A glutamate on a short loop between helices stands out in the otherwise largely helical binding site of BL05148, a bacterial UPF0223 protein. The binder is an antibody Fv. All structures and binding outcomes here are computational predictions rather than measurements, and only experiments could confirm them.

Target sequence: MEEGYQYPMNEDWSTEEAIDVISFFQAVELAYEKGVERDVLMSAYRRFKEIVPGKAEEKKLCSQFEEASDYSPYQAVKKAKEQTEDTKIKM

Starting Fv: VH: QVQLVQSGAEVKKPGSSVKVSCKASGYTFDKFSISWVRQAPGQGLEWMGRIVDRFGHKNYAQKFQGRVTITADKSTSTAYMELSSLRSEDTAVYYCARGYIIVRLPANLQYWGQGTTVTVSS VL: QSVLTQPPSASGTPGQRVTISCSGSSSNIGRGVVNWYQQLPGTAPKLLIYDNDFRHRGVPDRFSGSKSGTSASLAISGLQSEDEADYYCAAYDDSTKSGVFGGGIKLTVL

A model of the two together, with the target as the first chain:
């Protein structure tokens, strides 16, 4: 994010929706960098899915983010889902 | 460890203002939000407002609109809540709490400060 | 007045199951998630359940949350004396663009 890549965006989102989508991608960044609490990542993902309910658009946005960042939202969310405890996610 | 340490108790006269500080540690300050919640003696929790400093996003409960100002200083990892035009019914414990930067989730409050007692009396 | 409605009190005996309710509306619980907080006397609130039914770190599995329509419930099984506390539901209210708490419920363990 600070290193010059941009988050995927949809101009049809309200300001609140845009912030909440960015917040999901930032939770994924935390997971790959210093680690992120499971609740932060899963809550952000649940909110992201409310804004982007279709699987095709979700895949497109997550692929755009992964191409730019080298971080996989899919792998981060998958790891969080596989944990039965509310622990820190570190990729 | 995540910690939120608040400023000390205050006694105020009606009509004055109070500014409570909340020093955060143990995490990257601008990756999370700070909310302010108060609790009058013997009463329930009352959400006052929140700052998502990274995005310049603030929102306040309508009851406090015009009297409350929530700010943050990333360089000191400190959030502030200022409540003006104090009345006796503003006597309460004021809490800061760390939450997500998700706008639609202002009530997901993971870590709380110890509380700051503000007493408004003549 | 609380946007989210909780009964003022509840009680139970050690070892039993108690269910604590929270009623909201289509502008809050009906379209969003509910969190639950425990407040022991003289202390700050503590997050128990986030996003309807996930336990926060360190919360025993005898605490569980659920949501149906515009209502939510916190269930405590195997009730213990240390569960005597105030419990608050919380949500986002879209009509006011604000966080909201229930009025709280005092749980007494007899």
């Amino acid at each position: 994010m600070e290193e010059g890549y941009q988050y995927p965006m949809n101009e049809d989102w309200s300001t609140e929706e845009a912030i909440d989508v960015i917040s999901f991608f930032q939770a994924v960044e935390l997971a790959y960098e210093k680690g992120v609490e499971r609740d932060v990542l899963m809550s952000a993902y649940r909110r992201f899915k409310e804004i982007v309910p279709g699987k095709a658009e979700e895949k497109k946005l997550c692929s755009q983010f992964e191409e730019a960042s080298d971080y996989s939202p899919y792998q981060a969310v998958k790891k969080a889902k596989e944990q039965t405890e509310d622990t820190k996610i570190k990729m | 460890q995540v910690q939120l340490v608040q400023s000390g108790a205050e006694v105020k006269k009606p009509g004055s203002s109070v500014k409570v500080s909340c020093k955060a540690s143990g995490y990257t300050f601008d990756k999370f939000s700070i909310s302010w919640v108060r609790q009058a003696p013997g009463q329930g929790l009352e959400w006052m407002g929140r700052i998502v400093d990274r995005f310049g996003h603030k929102n306040y409960a309508q009851k406090f609109q015009g009297r409350v100002t929530i700010t943050a200083d990333k360089s000191t990892s400190t959030a502030y809540m200022e409540l003006s035009s104090l009345r006796s019914e503003d006597t309460a414990v004021y809490y800061c709490a760390r939450g997500y930067i998700i706008v639609r989730l202002p009530a997901n409050l993971q870590y709380w400060g110890q509380g700051t007692t503000v007493t408004v009396s003549s | 007045q609380s946007v989210l409605t909780q009964p003022p009190s509840a009680s139970g005996t050690p070892g039993q199951r108690v269910t604590i309710s929270c009623s909201g509306s289509s502008s809050n619980i009906g379209r969003g998630v509910v969190n639950w907080y425990q407040q022991l006397p003289g202390t700050a609130p503590k997050l128990l359940i986030y996003d309807n039914d996930f336990r926060h770190r360190g919360v025993p599995d005898r605490f569980s949350g659920s949501k149906s329509g515009t209502s939510a419930s916190l269930a405590i099984s195997g009730l213990q004396s240390e569960d005597e506390a105030d419990y608050y539901c919380a949500a986002y209210d879209d009509s006011t663009k604000s966080g909201v708490f229930g009025g709280g419920i005092k749980l007494t363990v007899l």

Binder residues carry H: for the heavy chain or L: for the light chain, and target residues have no prefix. Numbering runs sequentially along each chain. Each variant is made from, and compared with, the parent sequence, meaning the best design so far.

What does H:V103H/H:L105Q do in CDR-H3, where H:V103 rests against E16 and I19 and hydrogen-bonds through its backbone to D20, while H:L105 lies against S43?

Result: The calculation strongly disfavors the variant and finds no reliable binding pose. Polar side chains may suit these packing positions poorly, though the two effects cannot be separated.

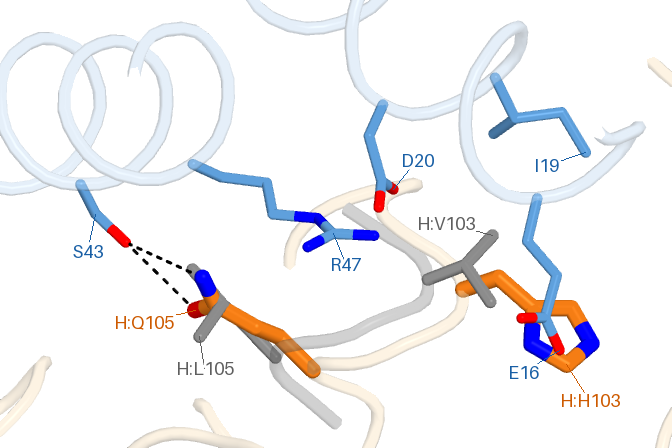
H:V103H/H:L105Q near E16, I19, D20 and S43, with old side chains gray, new ones orange and target residues blue. Here and below, any dashes link polar atoms that lie close in one sampled model; the text counts only contacts that most of the models share.

H:Y100 in CDR-H3 hydrogen-bonds to D39 and S43 and packs against both and V40, whereas L:V33 in CDR-L1 has no lasting target contact. How does H:Y100R/L:V33Q fare?

Result: Predicted binding is greatly reduced, and the Fv cannot be placed with confidence. Loss of the aromatic ring is a plausible cause, but the glutamine could contribute.

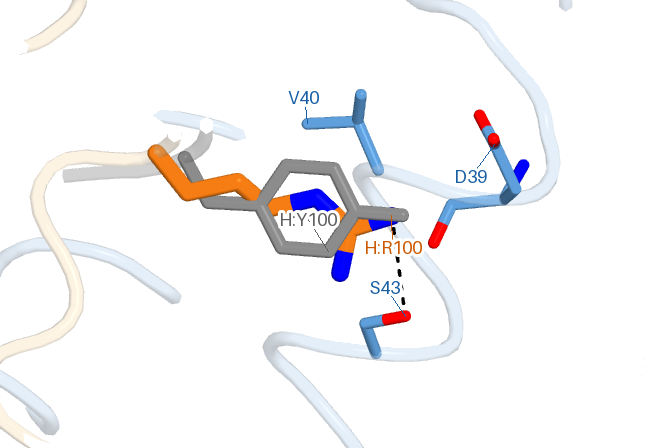
H:Y100R beside D39, V40 and S43.

What follows from H:D53P/L:F54Y, given that H:D53 in CDR-H2 makes no consistent contact and L:F54 in CDR-L2 leans on R46?

Result: This variant comes out behind in the prediction. The tyrosine keeps the packing and adds a hydrogen bond to R46, but H:I101 loses its backbone hydrogen bond to S23 and H:L105 leaves S43. Those losses may outweigh the local gain.

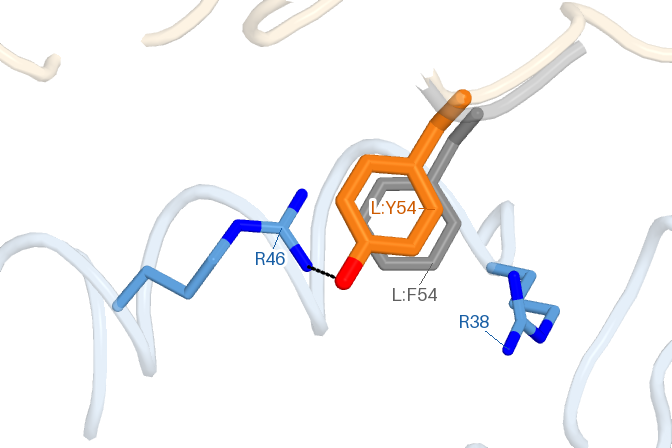
L:F54Y with R38 and R46.

H:I102 fits against D20, A44 and R47, next to H:V103 on E16, I19 and D20. What happens with H:I102T/H:V103P?

Result: The pair is far inferior by the score, with no dependable pose. Threonine offers less nonpolar surface, and proline lacks a backbone NH to donate a hydrogen bond; either could loosen the loop near D20.

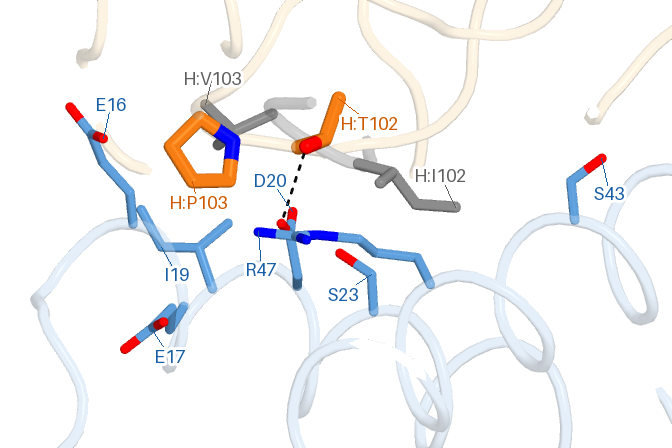
H:I102T/H:V103P among E16, I19, D20 and R47.

H:V52 in CDR-H2 has no regular contact with the target. What is the effect of the extra carbon in H:V52L?

Result: The variant is predicted to bind much more tightly and becomes the parent sequence. Leucine just grazes I19; elsewhere L:D51 gains packing against R46, and H:I101 loses its packing against S23. These small changes hardly explain so large an effect, though leucine might support the neighboring loops better.

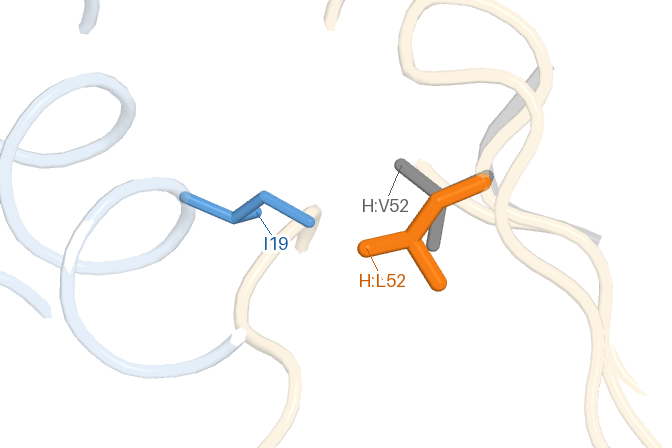
H:V52L next to I19.

How does H:V103R compare, placing a positive charge where valine meets E16, I19 and D20?

Result: It falls far behind in the prediction, and its placement is uncertain. Despite the nearby acids, arginine may be too long for a spot that suits a compact, nonpolar side chain.

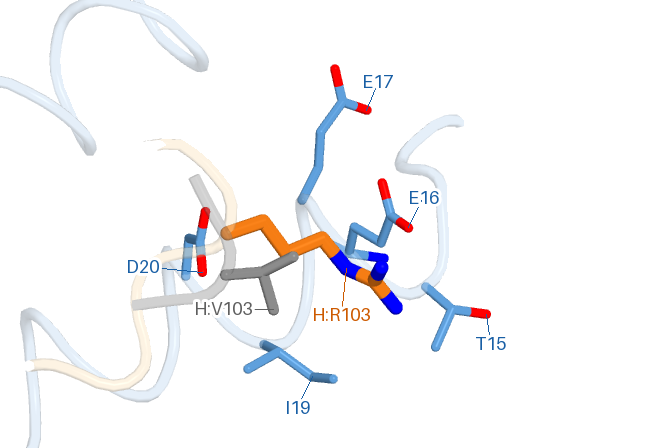
H:V103R overlaid on the parent's pose, near E16, I19 and D20.

In CDR-H3, the backbone of H:I101 hydrogen-bonds to S23, and H:N108 only brushes S43. What comes of H:I101E/H:N108H?

Result: Much weaker binding is predicted, without a convincing pose. Partly burying a glutamate could be costly, although the bulkier histidine may also disturb the loop.

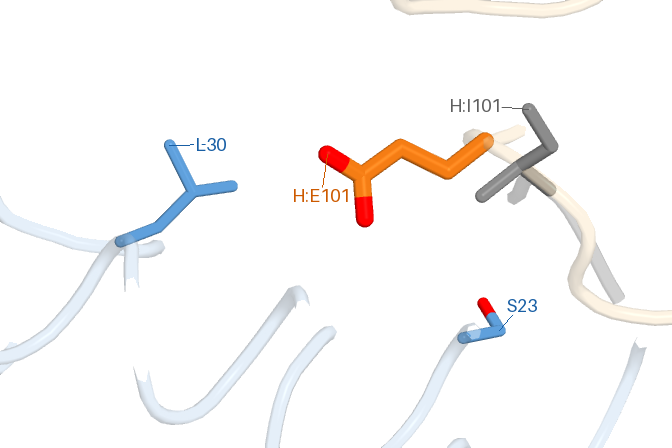
H:I101E with S23 and L30.

What about H:V103D, which gives a short, acidic side chain to the position contacting E16, I19 and D20?

Result: This substitution is heavily disfavored by the calculation. The Fv adopts a different pose, in which the aspartate has no stable target contact. Repulsion from E16 and D20 may contribute, but since arginine also fares badly, lost nonpolar packing is the likelier shared cause.

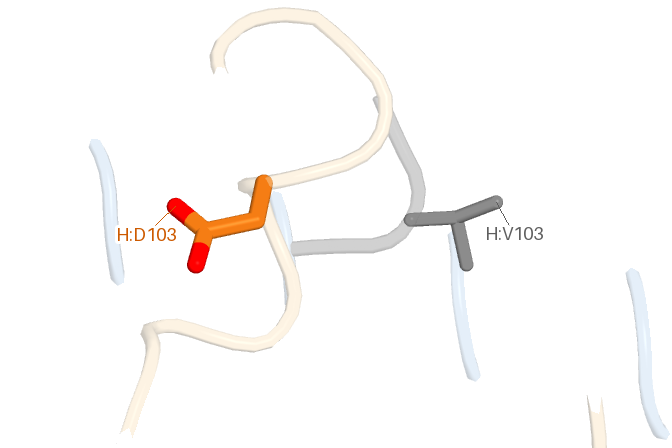
H:V103D, with the parent overlaid on the variant's pose.

H:F55 in CDR-H2 covers I19 and I22. How does this hydrophobic patch respond to the larger ring of H:F55W?

Result: Predicted binding drops sharply. Tryptophan still covers both isoleucines, and the light chain gains contacts with R38, S43 and T87, while H:K31 loses a salt bridge to E29. The contacts offer no clear explanation; the extra bulk may strain the fit.

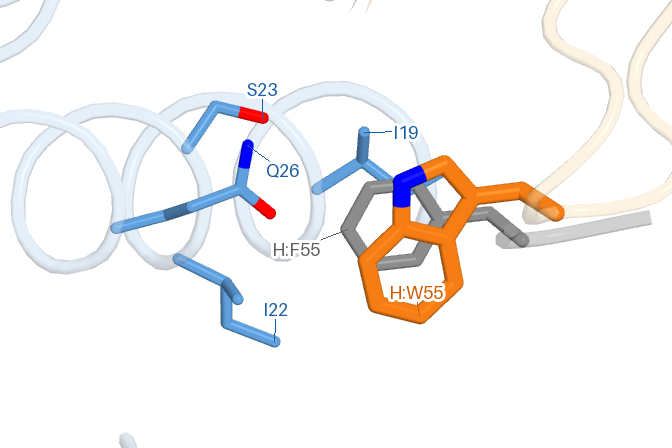
H:F55W beside I19, I22, S23 and Q26.

What does H:D53P do alone, replacing an aspartate that has no steady partner on the target?

Result: The variant is inferior by the score. Proline finds no partner either, and H:Y100 loses its hydrogen bond to S43. An altered CDR-H2 shape may be responsible, and could also account for the earlier outcome with L:F54Y.

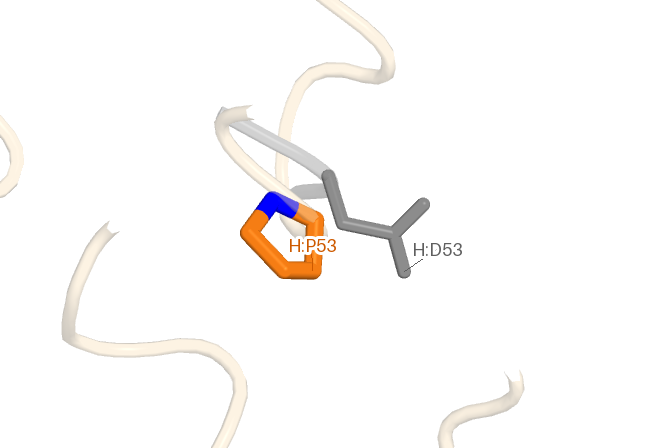
H:D53P in close-up, with no target residue near enough to draw.

H:R98 in CDR-H3 forms a salt bridge with E37, while L:D51 in CDR-L2 pairs with and packs against R46 and hydrogen-bonds to S43. Where does H:R98Y/L:D51Y rank?

Result: The prediction puts it far behind. The pose shifts, leaving H:Y98 without a regular contact and L:Y51 against target residue L30. Packing is also lost between H:K31 and L30, H:F32 and V40, and H:F55 and I22. One or both charge pairs probably help orient the Fv.

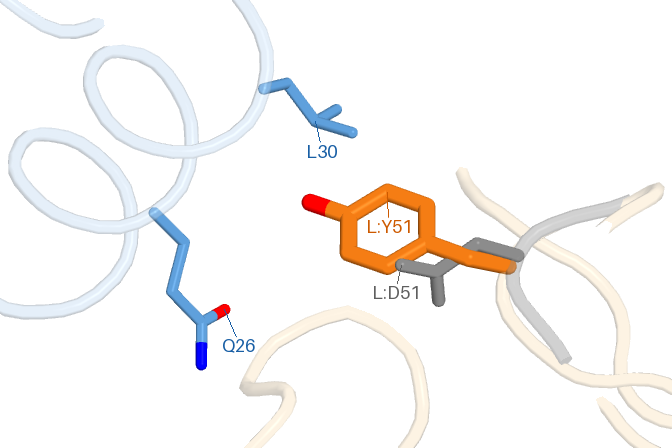
L:D51Y near Q26 and L30, with the parent overlaid on the variant's pose.

How does H:Y100R fare by itself, replacing the tyrosine that sits on D39, V40 and S43 and hydrogen-bonds to D39 and S43?

Result: It is predicted to bind far more weakly, and no trustworthy pose emerges. The substitution is thus damaging without L:V33Q, perhaps because a flexible, charged chain cannot reproduce the ring's packing.

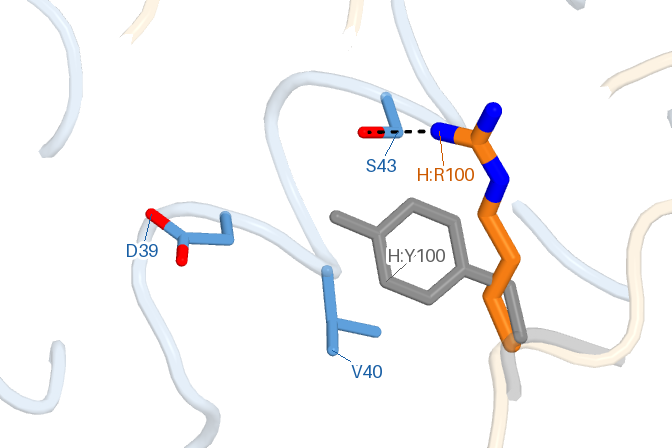
H:Y100R with D39, V40 and S43 around it.

What happens when H:R98L puts a nonpolar side chain in place of the arginine paired with E37?

Result: Predicted binding is severely reduced, with no well-defined pose. Neither leucine nor the earlier tyrosine can form the salt bridge, which suggests that this position needs its positive charge.

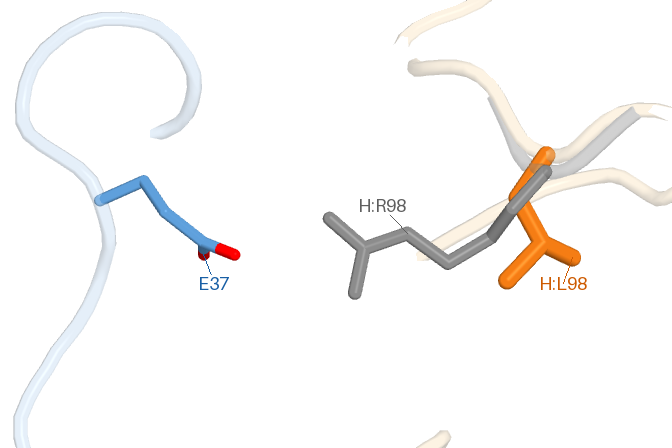
H:R98L overlaid on the parent's pose beside E37.

H:H57 in CDR-H2 lies against I19, and L:R57 in CDR-L2 now only skims D86, T87 and K88. What does H:H57Y/L:R57E bring?

Result: The calculation favors the pair, and this variant becomes the parent sequence. Tyrosine keeps the I19 contact, and glutamate settles against T87. The larger ring may cover I19 better, but neither substitution is tested alone.

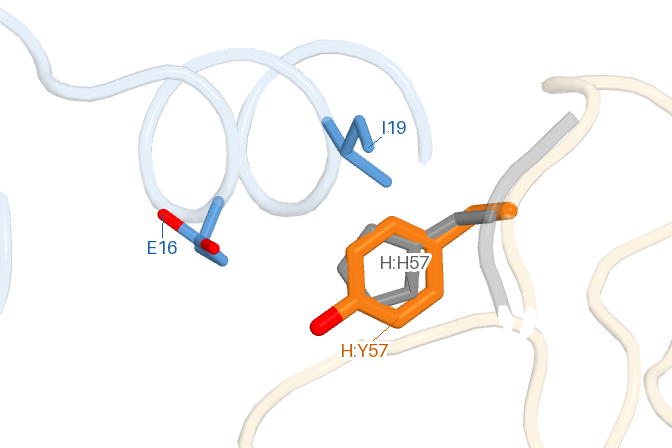
H:H57Y near E16 and I19.

With H:I101 bonded through its backbone to S23 and L:E57 against T87, how does H:I101L/L:E57R compare?

Result: Predicted binding is improved, and both substitutions are kept. Leucine retains the S23 bond, and the restored arginine lightly touches E37 and D86. H:Y111 gains a hydrogen bond to E37, while H:K31 loses its salt bridge to E29 and H:Y100 its bond to the D39 backbone. Leucine's different branching may reseat CDR-H3, though its effect is not isolated.

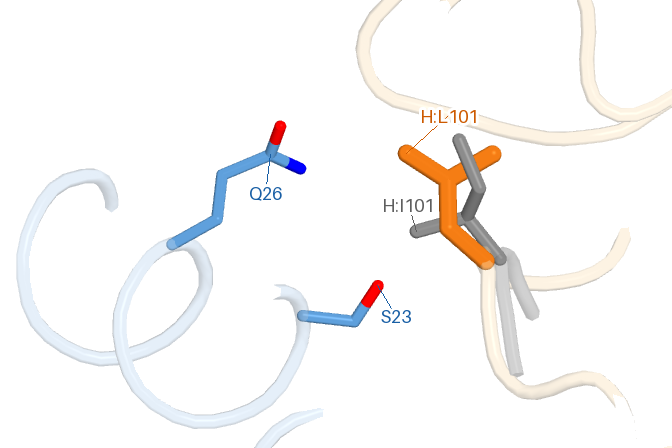
H:I101L beside S23 and Q26.

The best design overall carries H:V52L/H:H57Y/H:I101L. It comes out far ahead of the start in the prediction and has a confidently modelled interface.

Final Fv: VH: QVQLVQSGAEVKKPGSSVKVSCKASGYTFDKFSISWVRQAPGQGLEWMGRILDRFGYKNYAQKFQGRVTITADKSTSTAYMELSSLRSEDTAVYYCARGYLIVRLPANLQYWGQGTTVTVSS VL: QSVLTQPPSASGTPGQRVTISCSGSSSNIGRGVVNWYQQLPGTAPKLLIYDNDFRHRGVPDRFSGSKSGTSASLAISGLQSEDEADYYCAAYDDSTKSGVFGGGIKLTVL

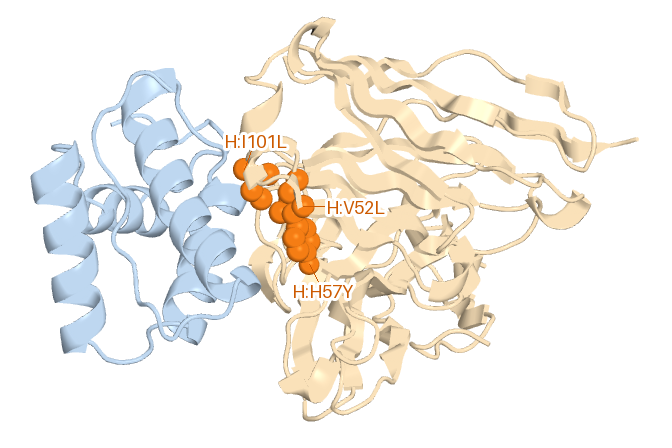
The final complex, with the target pale blue, the binder pale orange and side chains that differ from the start as orange spheres.

Against this target, the predictions favor a largely hydrophobic CDR-H3 whose backbone hydrogen-bonds to D20 and S23. They prefer compact valine at H:103, with aliphatic side chains at H:101, H:102 and H:105, although those three are tested only in pairs. They also prefer tyrosine over arginine at H:100. Its exact seat varies: in the final model it packs against S23, A27, V40 and A44, and hydrogen-bonds to Q26 and the backbones of S23 and A27.

Around that loop, the favored design pairs H:R98 with E37 and L:D51 with R46. For the I19 and I22 patch, it has phenylalanine at H:55 and tyrosine at H:57, with leucine nearby at H:52. The predictions argue against either charge at H:103, proline at H:53, tryptophan at H:55 and giving up the arginine at H:98.